# Editing a nanobody against human prolactin-inducible protein

Target, prolactin-inducible protein: QDNTRKIIIKNFDIPKSVRPNDEVTAVLAVQTELKECMVVKTYLISSIPLQGAFNYKYTACLCDDNPKTFYWDFYTNRTVQIAAVVDVIRELGICPDDAAVIPIKNNRFYTIEILKVE

Starting nanobody: DVQLVESGGGLVQPGGSLRLSCVASGFDFSMYIMGWVRQAPGKGLEWVSYIFWGGPAHYADSVEGRFAISRDNAKNTLYLQMNRLKPEDTAVYYCAKEYFSGTGGDGGDFEIAGQGTQVTVSS

In silico complex, binder last:
């Protein structure tokens, strides 16, 4: 039967280990297998508070022919767990003609990585 | 061993409130996403809510606006405040632990380890 996945987190790339206050770029790549578009909100959550651009939240139109990549630049001097989160939301004005799925259930996807500071 | 001990359930009239608690031991509570699942009589498991370490919570549509999940990492305790209870909220409520699973938007892959706590909402 149909095993189509609404959201695929293709990768969430962060360095395994950095020195204190090295600049870190986190990269999240997201795809859908649905033949419809959807409005997604992507953001990071951390096990300890981080400041600045880490907290930026993206809103985008995700379609099966247009995978999306999102970036965050940040610093930390402490080891931290980071979740990359993708919420499928209802928001007008994001997808062309508002042609996007209406999110009823199964609308949050995430993956977790650990950033070690040594 | 992982232990999750749920409490706070009971019999309540429609429109009433209850607060559930779940005391965790045998693992590092603060490292895990935690949540609540429920099982109504004769039904399968239904996720209710989950909460990241100190971050945002997520709720099933059927309970959003009525239930509030919270956690106290210092006490290894997860809470669920349930307001404006309805007969359809009647179920055994289980505390659940999550790993690094990143797929499954309706609350991910949650593990139950406790006996649950019965919530009954009836006139």
């Amino acid at each position: 039967q149909d095993n189509t996945r609404k959201i695929i987190i293709k990768n969430f790339d962060i360095p395994k280990s950095v020195r204190p206050n090295d600049e870190v770029t986190a990269v999240l790549a997201v795809q859908t297998e649905l033949k419809e578009c959807m409005v997604v909100k992507t953001y990071l959550i951390s096990s300890i508070p981080l400041q600045g651009a880490f907290n930026y939240k993206y809103t985008a139109c995700l379609c099966d022919d247009n995978p999306k990549t999102f970036y965050w630049d940040f610093y930390t001097n402490r080891t931290v767990q980071i979740a990359a989160v993708v919420d499928v939301i209802r928001e007008l004005g994001i997808c062309p003609d508002d042609a996007a799925v209406i999110p009823i259930k199964n609308n949050r996807f995430y993956t977790i990585e650990i950033l070690k500071v040594e | 061993d992982v232990q999750l001990v749920e409490s706070g359930g009971g019999l309540v009239q429609p429109g009433g409130s209850l607060r559930l608690s779940c005391v965790a031991s045998g693992f590092d509570f603060s490292m895990y996403i935690m949540g609540w699942v429920r099982q109504a009589p004769g039904k399968g498991l239904e996720w209710v809510s989950y909460i990241f370490w100190g971050g945002p919570a997520h709720y099933a549509d059927s309970v959003e606006g009525r239930f509030a999940i919270s956690r106290d990492n210092a006490k290894n305790t997860l809470y669920l405040q349930m307001n404006r209870l309805k007969p359809e909220d009647t179920a055994v409520y289980y505390c659940a632990k999550e790993y690094f699973s990143g797929t499954g938007g309706d609350g991910g892959d949650f593990e139950i380890a406790g006996q649950g706590t019965q919530v009954t909402v009836s006139s």

Residues are numbered sequentially along each chain, not by an antibody scheme. Every structure and outcome here is computed rather than measured.

The site lies mostly on target strands, which present hydrophobic I45, A83, Y110 and I112 alongside polar Q81 and charged R108. Binder F52 and W53 cover the region around target I45 and A83, while the binder's long CDR3 loop makes backbone hydrogen bonds with target R108 and Y110.

## M31A

M31A scores about level with the start, which remains the running best. The methionine rests against target Q81, whereas alanine hydrogen-bonds to it through the backbone. The long side chain appears dispensable.

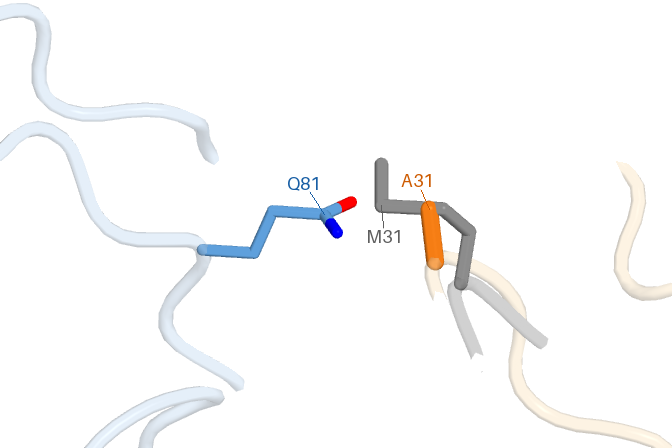
M31A beside target Q81, with the old side chain gray, the new one orange and the target blue. Throughout, dashed lines are the polar contacts of just the one model drawn; a bond that most other predictions lack is treated as absent in the text.

## M31S/S101G/T103G/D106S

M31S/S101G/T103G/D106S makes no clear difference and is not kept. In a shifted pose, both new glycines hydrogen-bond to target T111, and binder S106 meets target F109. Binder E98 loses its hold on target Y110, so gains and losses may cancel.

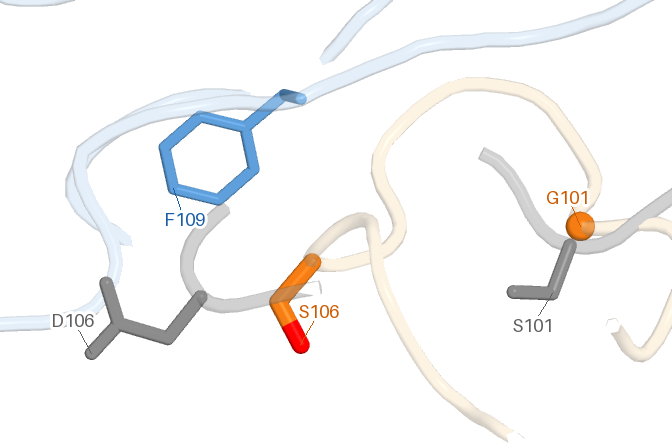
D106S and S101G with target F109, the old binder overlaid on the new pose.

## I33L/F52W/W53E/P56Y

I33L/F52W/W53E/P56Y also scores about the same, leaving the start in place. The binder docks differently. Its E53 gives up the tryptophan's broad contact, but W52 now covers target I45, S46, S47 and Q81, and binder Y56 reaches target S47, I48 and P49. The new rings may compensate for the lost one.

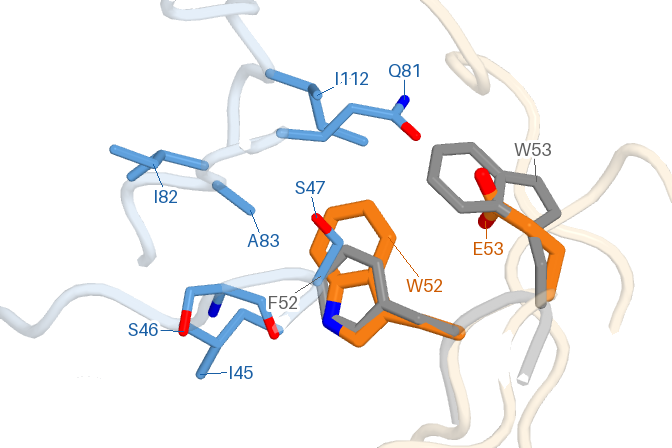
F52W and W53E with target I45, S47, Q81 and I112, the old binder overlaid on the new pose.

## H58F/G104Y

H58F/G104Y scores above the start and becomes the running best. Binder F58 keeps the histidine's contact with target R108 and adds target I45, a natural partner for a nonpolar ring. Binder Y104 lies against target F109, which glycine only grazed. Either edit could supply the gain.

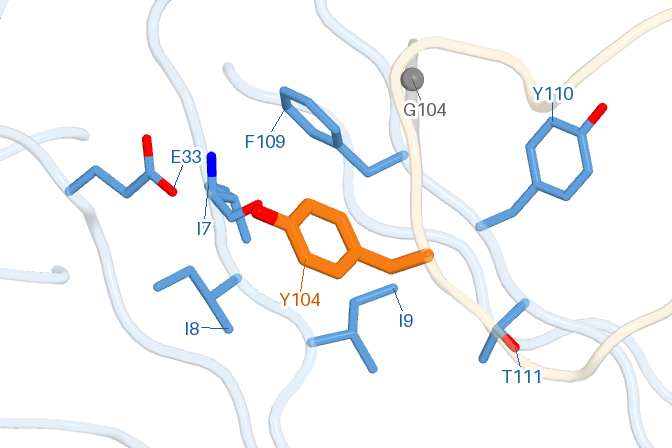
G104Y near target I7, I9 and F109, the old binder overlaid on the new pose.

## M31Q/G108F

M31Q/G108F scores far below the running best and is dropped. No reliable pose emerges, so contacts cannot explain the result. Binder G108 previously just brushed target Y110, and a bulky ring may not fit there, but the edits are not separated.

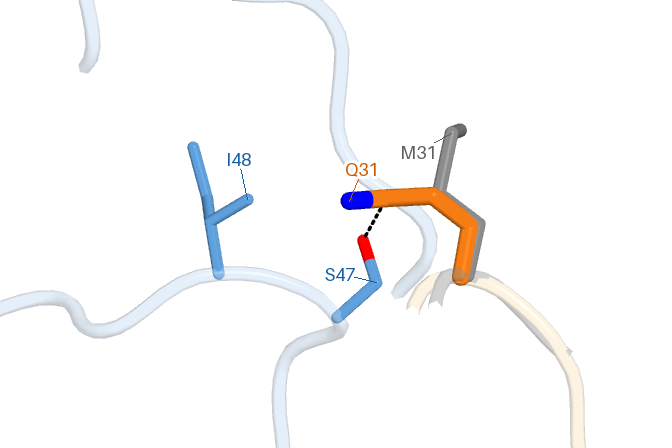
M31Q with target S47 and I48, the old binder overlaid on the new pose.

## M31D/P56D/S101G/D109N

With M31D/P56D/S101G/D109N, the design scores above the running best and replaces it. Binder D31 trades packing against target Q81 for a backbone hydrogen bond, and D56 keeps the proline's contact with target I45. Binder G101 and N109 make little or no contact, but Y104 moves from target F109 to pair with the backbone of target Y110. A rearranged loop may contribute.

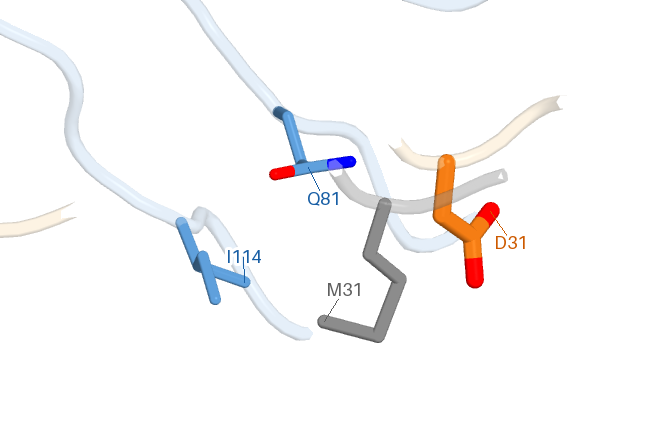
M31D with target Q81 and I114.

## G105M

G105M scores above the running best and is carried forward. Glycine skims target R108 and F109; methionine skims target R108 and Y110. Binder E98 also loses its hydrogen bond to target Y110. The gain belongs to this single edit, yet the contacts do not explain it.

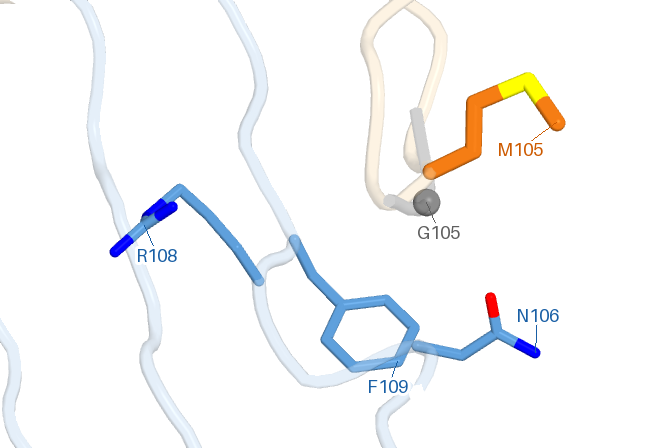
G105M with target N106, R108 and F109.

## D31S/D106S

D31S/D106S scores below the running best and is set aside. The serines preserve the backbone hydrogen bonds to target Q81 and R108, but binder Y50 leaves target Y110. Binder D106 lay against positively charged target R108, so removing its negative charge may also cost something.

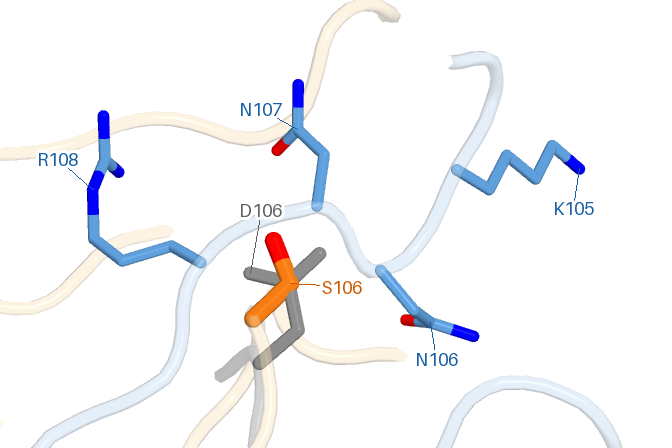
D106S with target K105, N106, N107 and R108.

## F100N/T103G

F100N/T103G scores above the running best, and both edits stay. The pose shifts: binder G103 pairs its backbone with target Y110, which threonine hardly reached. Binder E98 regains its hydrogen bond to that tyrosine, and binder D61 forms a salt bridge with target K105. Glycine's flexibility plausibly lets the loop approach the strand, though F100N, with no lasting contact before or after, could contribute indirectly.

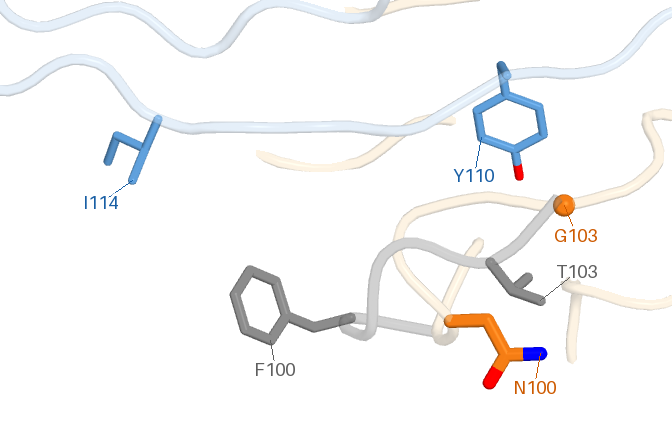
T103G and F100N with target Y110 and I114.

## G107V/G108D

The G107V/G108D design scores above the running best and takes its place. Neither position holds a steady contact before or after. Elsewhere, binder I33, Y50 and F58 gain contacts with target I112, Y110 and Y43, respectively, while the salt bridge to target K105 disappears. The effect is probably indirect, perhaps through loop shape.

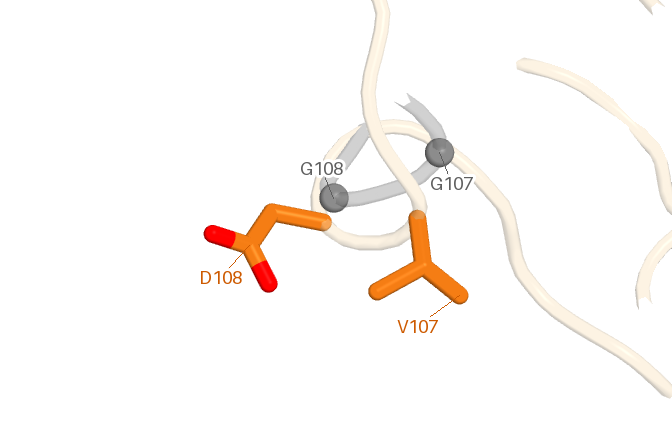
G107V and G108D, with no target residue close enough to draw.

## D31Q/W53V/E98V/Y104W

D31Q/W53V/E98V/Y104W scores far below the running best and is discarded. Binder W53 spans target I45, S46, S47, Q81, I82, A83 and I112; valine reaches only S47. Binder V98 cannot make glutamate's hydrogen bond to target Y110, and W104 lacks the tyrosine's bonds to the backbone of target K6 and I7. Any of these losses could matter. Binder Q31 keeps the backbone bond to target Q81.

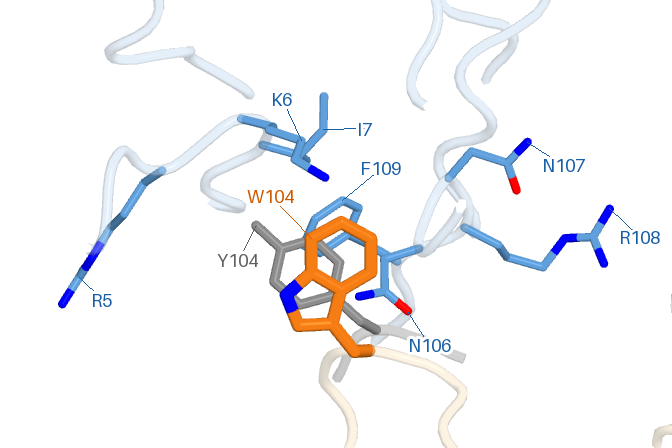
Y104W with target K6, I7, N106, N107 and F109.

## D31S/M105E

D31S/M105E roughly ties with the running best and is not adopted. Both positions keep their backbone hydrogen bonds. Binder E105 adds a salt bridge to target R108 but gives up methionine's contact with target Y110, which binder E98 also releases. The new charge pair may merely offset those losses.

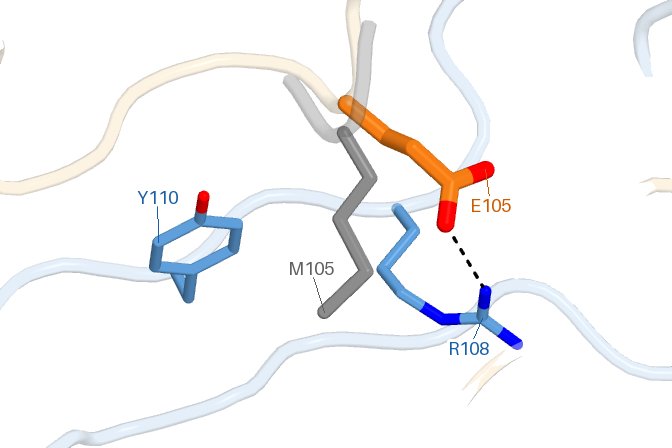
M105E with target R108 and Y110.

## G103T/D108G

Restoring two starting residues with G103T/D108G scores far below the running best, which stands. Binder T103 leans on target F109 instead of pairing with target Y110, and binder G102 takes over that pairing. Binder Y50 and F52 both lose target Y110. This suggests the loop has slipped along the strand, though either edit could be responsible.

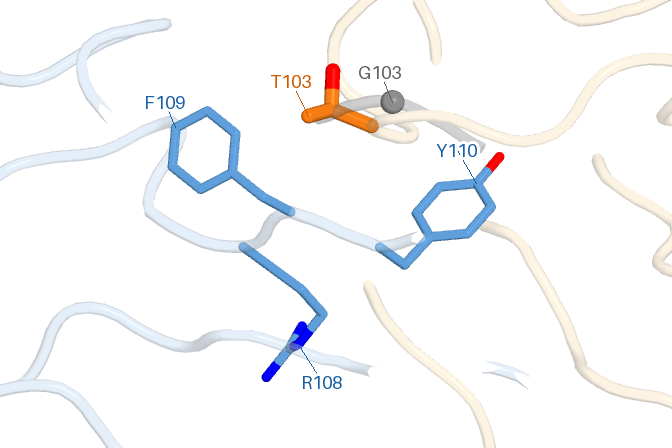
G103T with target R108, F109 and Y110.

## F58V/G101T

F58V/G101T scores far below the running best and goes no further. Valine retains target R108 but not target Y43 and I45, which the larger ring reached. Binder T101 loses glycine's backbone pairing with target I112. Reduced hydrophobic coverage and a disturbed loop are both plausible causes.

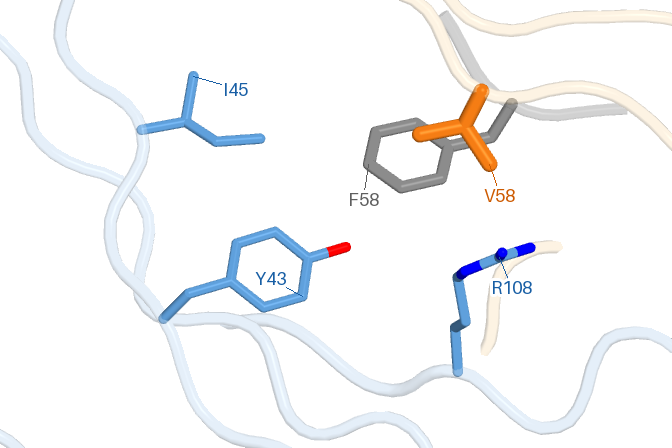
F58V with target Y43, I45 and R108.

## G103T/M105Y

G103T/M105Y also scores far below the running best and is dropped. Binder T103 touches target I9, and Y105 packs against and hydrogen-bonds to target Y110. However, these positions lose their backbone pairing with target Y110 and R108, and the new contacts apparently cannot replace it. G103T now features in two large declines, which implicates it without isolating it.

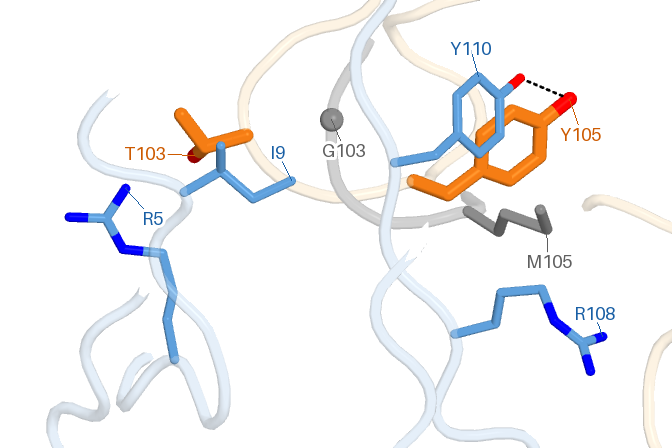
M105Y and G103T with target R5, I9, R108 and Y110, the old binder overlaid on the new pose.

## The final design

The best design overall is the one reached with G107V/G108D. It also carries H58F/G104Y, M31D/P56D/S101G/D109N, G105M and F100N/T103G. It scores far above the start, and its interface is predicted with confidence.

Final sequence: DVQLVESGGGLVQPGGSLRLSCVASGFDFSDYIMGWVRQAPGKGLEWVSYIFWGGDAFYADSVEGRFAISRDNAKNTLYLQMNRLKPEDTAVYYCAKEYNGGGYMDVDNFEIAGQGTQVTVSS

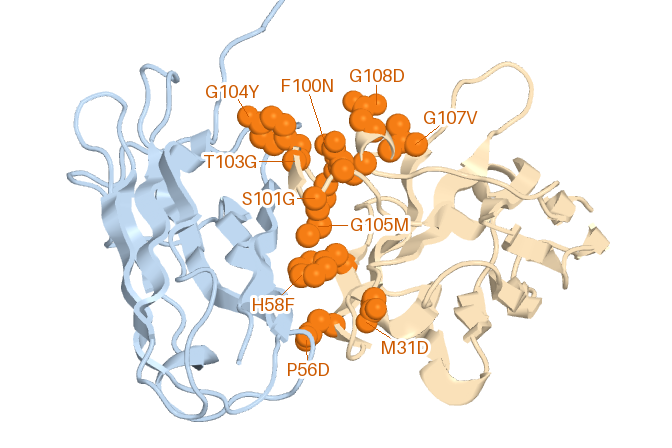
The final complex, with the target pale blue, the binder pale orange and side chains that differ from the start as orange spheres.

## What this target wants from a binder

The predictions favor aromatic side chains over the target's hydrophobic strands. Binder W53 spans the patch around target I45, A83 and I112, F58 covers target Y43 and I45, and binder Y50 and F52 meet target Y110. Polar binder E98 and N109 hydrogen-bond to that same tyrosine.

They also favor a CDR3 whose backbone runs along the target strand, with binder G101, G103 and M105 pairing with target I112, Y110 and R108. Glycine appears to suit the first two positions, while the third accommodates methionine or glutamate. Binder Y104 adds a ring against target F109 and hydrogen bonds to target K6 and I7. Binder V107 and D108 help as a pair without steady contact, and position 31 can bond through its backbone with various side chains.

The predictions argue against threonine at binder 101 or 103, valine at 53, 58 or 98, and new bulky rings at 105 or 108. These warnings all come from combined edits, so each is an inference.